Designing a minibinder against Aeropyrum pernix Rpo6

The starting design is an 89-residue minibinder that rests two helices and a strand against its target, DNA-directed RNA polymerase subunit Rpo6 from Aeropyrum pernix. All structures and binding effects here are computed, not measured.

Target: MKIGPPYLTKYERARIIGVRAFQLSIGAPPLVDPERAGSRNPLDIARYEVDNGILPVSIYRYLPGGGGQSLSLSRLVELAREILGSEYV

Starting design: QLSILEILMKFALFTIREFFDADDDDLDIDEDEEEEMEEEAEEMIKKIKSKKLSPEERVKIYDSIMNKVFSKFLLKRNKPLTKIKFKNQ

Predicted starting complex, target first:
């Protein structure tokens, strides 16, 4: 049984962007050239990294009654593009 | 010259606002809920006693606050909860 949709939810997106931007602001190196992201701003870099599935992030979705599923960020972004097309994100 | 509390607040507000700014909205949310979440996050941050915090501790406290604030919102709507892990690579 799969939990949640075959794409990164807006909640998950917001959470990951926030954590990543925080990491960048305290000195973590970007995984993309800031020129490609169009900004040296940690928030903009984080958005780029998340929306392009670049981060080595594991997402664990679960329900209060039990049951959980672990997914990678890159796989969710890949699935969304395959299923929803380029309009996704 | 940002204090630790100001940095935590900056990223907490960013995350909440990023969530509410998304265009794809299957969730029934309104402007009052965004304000309530922002106020709750602020209250939690203000209760943190002033101590020197390592970069890792700052990120963990931020993530813990976000988890608590969003869990209340998600459970109310029977949406899945999420844990996020960055891989060490």

The binder's first and third helices cover a target helix. Binder Ile7, Leu8, Phe11 and Tyr62 gather around target Phe22, while binder Phe19, Phe70 and Leu74 meet target Tyr11. Salt bridges link binder Glu18 to target Arg13 and Arg47, and binder Asp63 to target Arg15. Binder residues 81 to 87 pair backbone to backbone with a target strand. Each candidate mutates the incumbent, the best design so far.

Problem: Is the A22L, F70I candidate predicted to bind less or more avidly than the starting design?

Solution: Less avidly. The binder's new loop residue Leu22 reaches target Tyr11, but Ile70 loses that ring and only grazes target Arg15. The salt bridge to target Arg13 also disappears. Lost aromatic packing may outweigh what the loop gains.

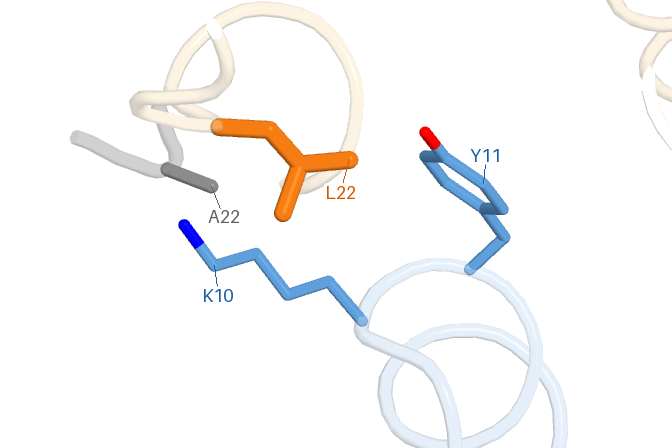
A22L near target Lys10 and Tyr11, with the old binder laid onto the new pose (old side chain gray, new orange, target blue). Each close-up shows one of several predicted models, with close polar atoms joined by dashes; a bond that most other predictions lack is treated as absent in the text.

Problem: How would L74K with L81E change the interaction with the target?

Solution: It would greatly weaken predicted binding. Binder Leu74 lies against target Tyr11 and binder Leu81 against target Tyr62. The candidate cannot be placed reliably, perhaps because charges suit these aromatic surfaces poorly.

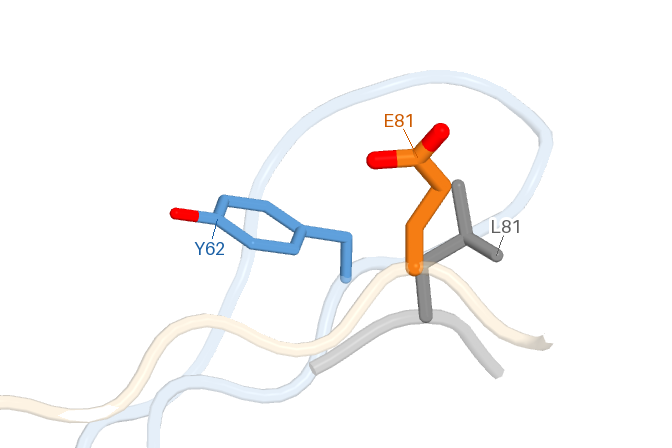
L81E beside target Tyr62.

Problem: Should A22T with T82V be considered a downgrade?

Solution: No, a predicted upgrade, and it becomes the incumbent. In the binder's strand, Val82 gives up threonine's hydrogen bond to target Glu12 but still nestles against target Tyr11 and Glu12. Binder Thr22 only brushes target Lys10. A nonpolar side chain may suit position 82 better, though neither mutation is tested alone.

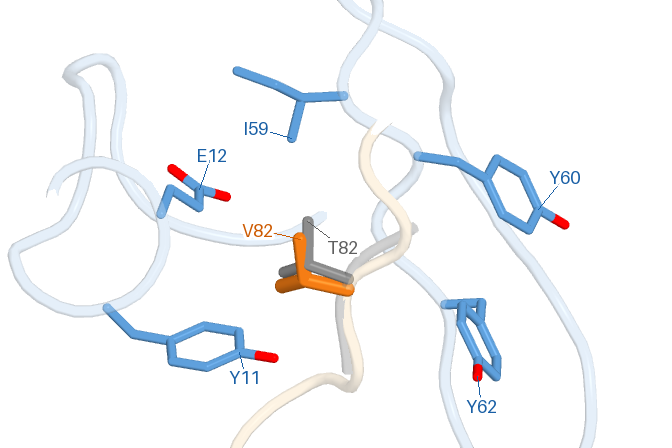
T82V among target Tyr11, Glu12, Ile59, Tyr60 and Tyr62.

Problem: Is the D32E, Y62F candidate expected to bind less or more avidly than the incumbent?

Solution: About equally avidly, so neither mutation is kept. Binder position 32, in the second helix, has no lasting target contact either way. Binder Phe62 covers target Gly18, Val19 and Phe22 as tyrosine does, suggesting that the hydroxyl is dispensable.

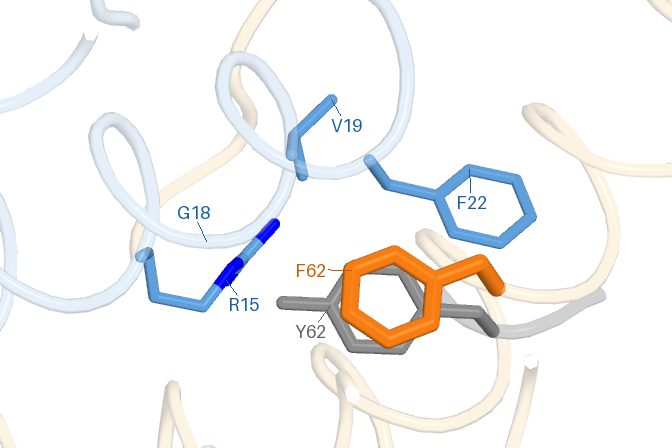
Y62F beside target Arg15, Gly18, Val19 and Phe22.

Problem: How would Q1S, I7K and Y62F together change the interaction?

Solution: They would strengthen it in the model, and all three carry forward. Binder position 7 trades packing against target Phe22 for a hydrogen bond to the backbone of target Ser25. Binder Ser1 makes no stable contact, and Phe62 keeps the same partners. The new bond may help, but its effect is not isolated.

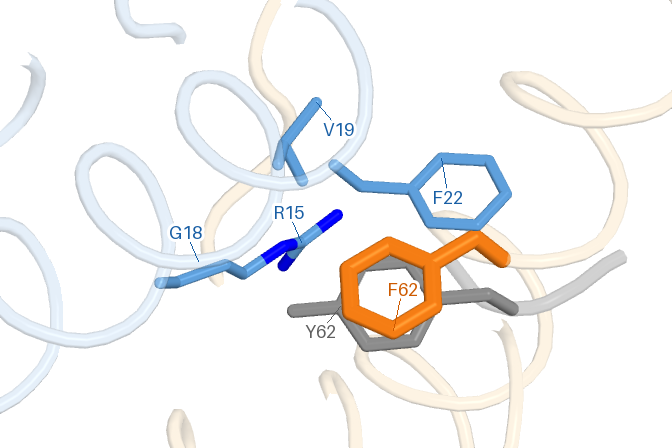
Y62F facing target Arg15, Gly18, Val19 and Phe22.

Problem: Does the T15V, F19L, L81F candidate count as a downgrade?

Solution: No, the prediction is essentially a lateral move, and the incumbent stays. Binder Val15 shifts from target Gly18 to Ala14 and Arg15, binder Leu19 retains target Lys10 and Tyr11, and binder Phe81 adds target Pro64. Losing the salt bridge to target Arg47 may offset the added packing.

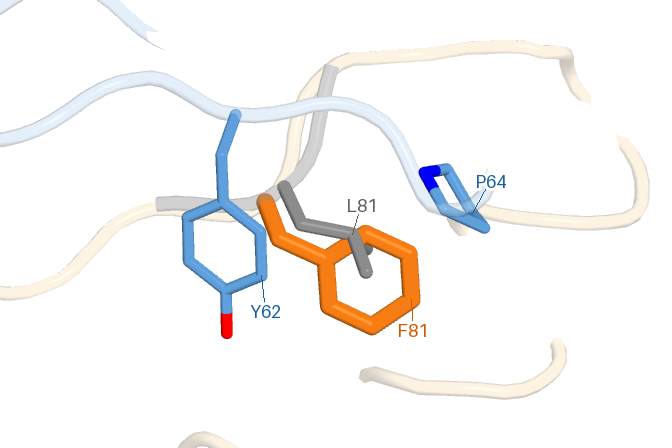
L81F beside target Tyr62 and Pro64.

Problem: With K7L and K85Y, is modelled binding less or more avid?

Solution: About equally avid, and the incumbent stands. Binder Leu7 exchanges the bond to target Ser25 for contact with target Phe22, so either interaction seems serviceable. Binder Tyr85 keeps the backbone pairing with target Ser58, which needs no particular side chain.

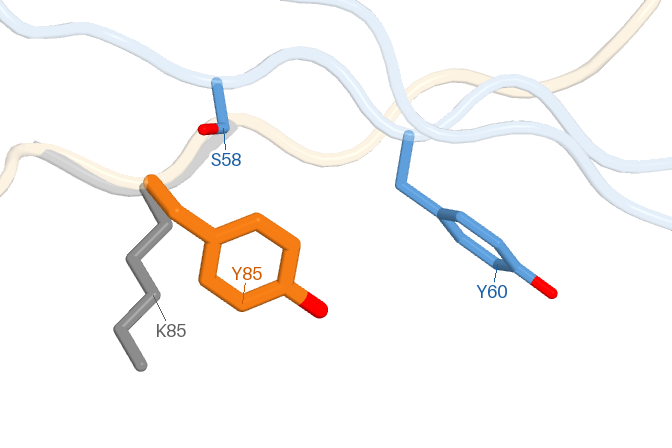
K85Y near target Ser58 and Tyr60.

Problem: What would F19G with K83W do to the interaction?

Solution: It would sharply weaken predicted binding. Binder Gly19 lacks the ring that covers target Lys10 and Tyr11, and further along that helix binder Phe11 loses target Ala21 and Phe22. Binder Trp83 keeps its strand contacts and adds a hydrogen bond to target Tyr62. Glycine, which also destabilizes helices, is the likelier cause.

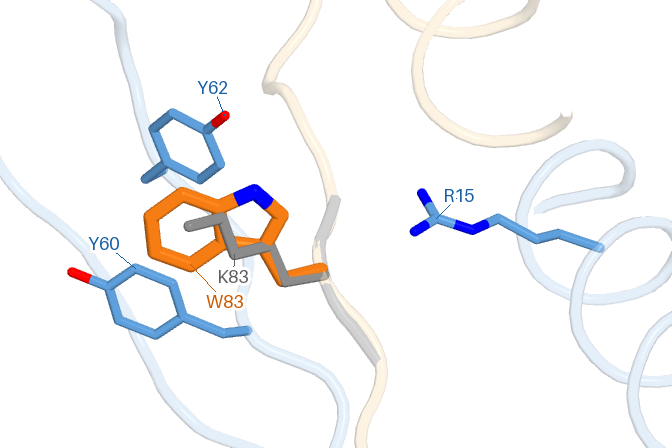
K83W with target Arg15, Tyr60 and Tyr62.

Problem: Should T22Y with L74K be considered a downgrade?

Solution: Yes, a large predicted downgrade. The incumbent's Thr22 and Leu74 touch target Lys10 and Tyr11 respectively, but the candidate finds no dependable placement. Both candidates carrying L74K behave this way, which casts suspicion on a charge there, although each has a second mutation.

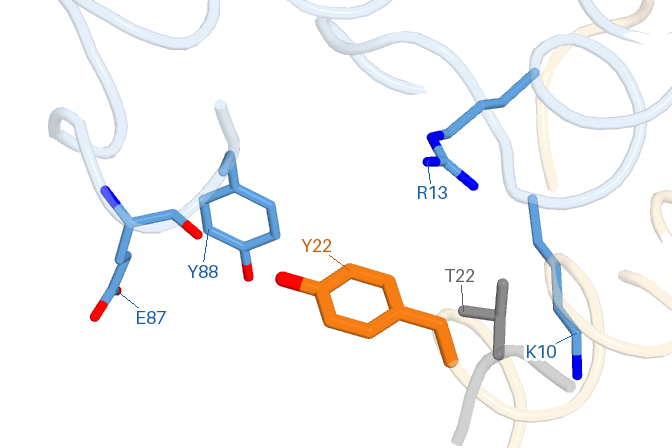
T22Y, with the candidate laid onto the earlier design's pose, near target Lys10, Arg13, Glu87 and Tyr88.

Problem: Is the F11H, D24P candidate predicted to bind less or more avidly?

Solution: About equally avidly, so it is set aside. Binder His11 loses target Ser25 but still meets target Ala21 and Phe22, apparently an adequate substitute ring. In the binder's loop, Pro24 keeps only a trace of aspartate's contact with target Lys10.

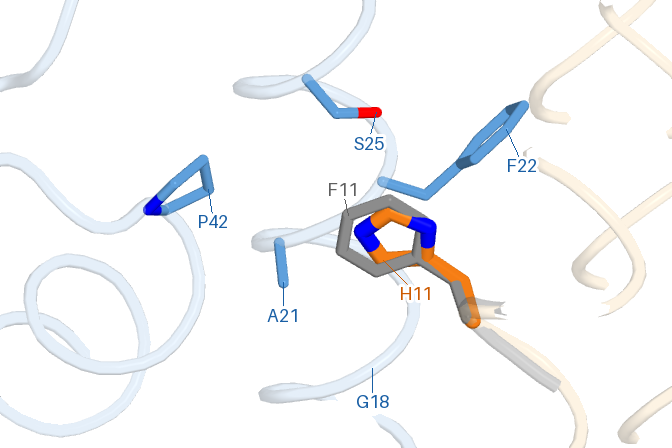
F11H among target Gly18, Ala21, Phe22, Ser25 and Pro42.

Problem: How would D24G, F62H and V82T change the interaction?

Solution: They would weaken it greatly in the model. Binder Gly24 lets go of target Lys10, binder His62 of target Gly18, and binder Thr82 of target Tyr11. Two hydrophobic interface residues become more polar at once, and the cost may be shared.

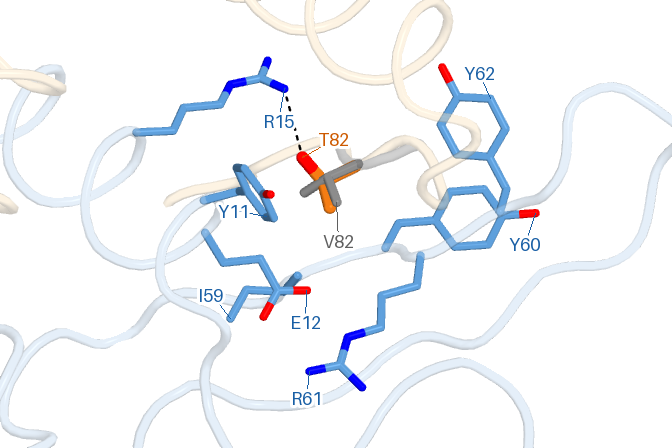
V82T with target Tyr11, Glu12, Arg15 and Ile59 through Tyr62.

Problem: Is F62A with V82T a downgrade from the incumbent?

Solution: Yes, a steep one by prediction. Binder Ala62 retains target Phe22 but no longer reaches target Gly18 or Val19. Binder Thr82 gains a hydrogen bond to target Arg15 while again losing target Tyr11. Glycine leaves a hollow on the target helix, which phenylalanine or tyrosine plausibly fills better than histidine or alanine.

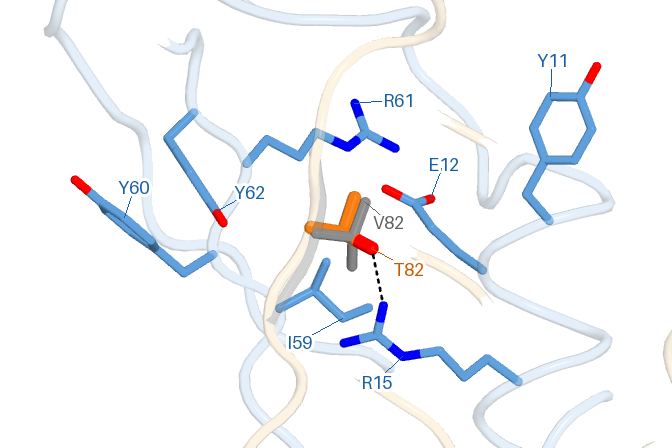
V82T near target Tyr11, Glu12, Arg15 and Ile59 through Tyr62.

Problem: Is the D63A, L81N candidate expected to bind less or more avidly?

Solution: About equally avidly, leaving the incumbent in place. Binder Ala63 forfeits the salt bridge to target Arg15, though its backbone bonds to that residue. Binder Asn81 preserves strand pairing and adds hydrogen bonds to target Tyr11 and Arg15, possibly compensating.

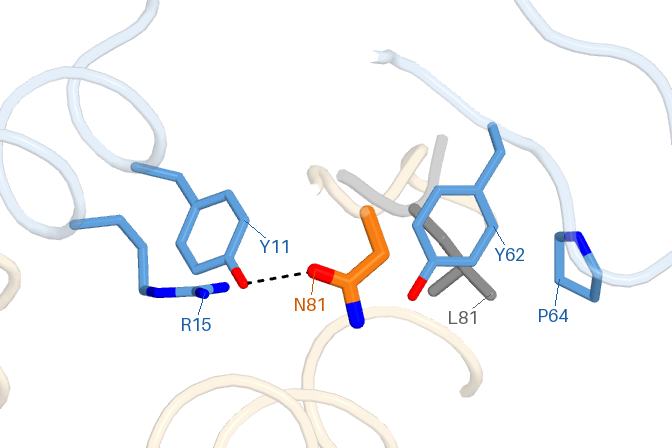
L81N among target Tyr11, Arg15, Tyr62 and Pro64.

Problem: How would L8D with F14S affect the interaction?

Solution: It would weaken predicted binding. In the binder's first helix, Asp8 still touches target Phe22 and Ser14 still touches target Leu43, so the contacts alone do not explain the result. Small polar side chains may simply cover these hydrophobic partners less well.

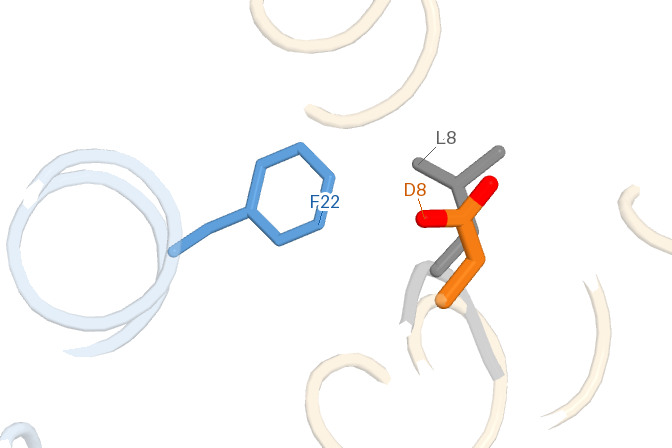
L8D beside target Phe22.

Problem: Should P55W with K85S be regarded as a downgrade?

Solution: No, it is computed to be roughly a lateral move and is not adopted. Where binder Pro55 skims target Ile26, tryptophan lies against target Gln23 and Ile26 and bonds to the latter's backbone. Binder Ser85 stays paired with target Ser58. The extra contacts bring no evident net benefit.

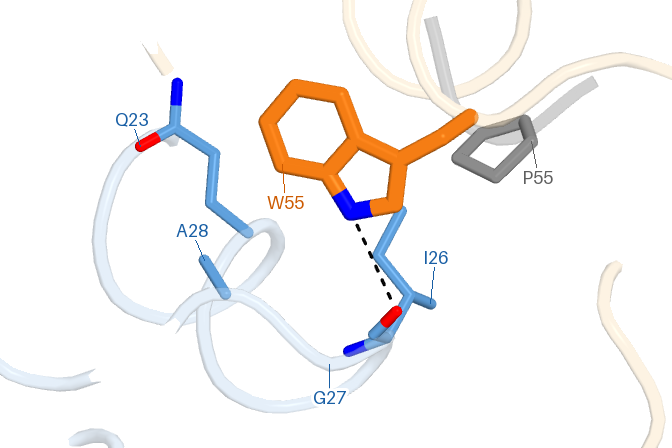
P55W near target Gln23, Ile26, Gly27 and Ala28.

Problem: Is the L74M, I84L candidate predicted to bind less or more avidly?

Solution: More avidly, and both mutations are kept. Binder Met74 maintains hydrophobic contact with target Tyr11. Binder Leu84 keeps target Ile16 and exchanges target Val19 for Arg15. A better fit of nonpolar shapes is plausible, but the contacts do not show which mutation matters.

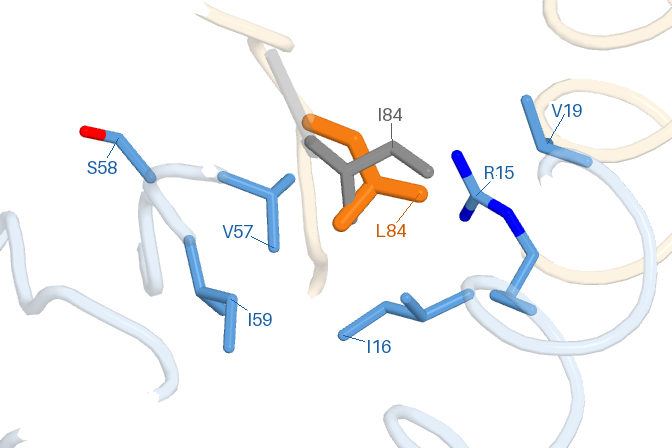
I84L among target Arg15, Ile16, Val19 and Val57 through Ile59.

This last candidate is the best overall, with predicted binding far better than the starting design's. It carries Q1S, I7K, A22T, Y62F, L74M, T82V and I84L.

Final design: SLSILEKLMKFALFTIREFFDTDDDDLDIDEDEEEEMEEEAEEMIKKIKSKKLSPEERVKIFDSIMNKVFSKFMLKRNKPLVKLKFKNQ

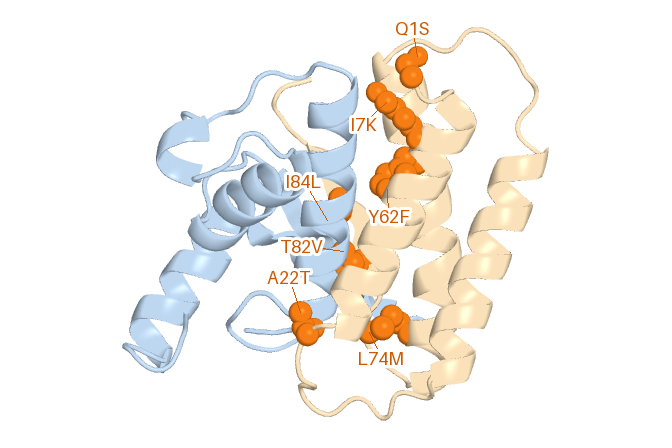
The final complex, with the target pale blue, the binder pale orange and side chains that differ from the start as orange spheres.

The predictions favor hydrophobic cover along the target helix, although paired and triple mutations make each positional preference an inference. Around target Gly18, Val19 and Phe22, they favor phenylalanine or tyrosine at binder position 62, leucine at 8 and a ring at 11. Around target Tyr11, they favor phenylalanine or leucine at binder position 19, phenylalanine at 70, methionine or leucine at 74 and valine at 82, with binder Leu84 nearby against target Arg15 and Ile16.

The favored design also pairs its backbone with the target through binder positions 81, 83, 85 and 87, with varied side chains tolerated at 81 and 85. Binder Glu18 and Asp63 complement the target's arginines, though Asp63 appears replaceable when other hydrogen bonds form. The binder changes to avoid are lysine at 74, glycine at 19, a small or more polar residue at 62, loss of the ring at 70, polar replacements at 8 and 14 together, and possibly glutamate at 81.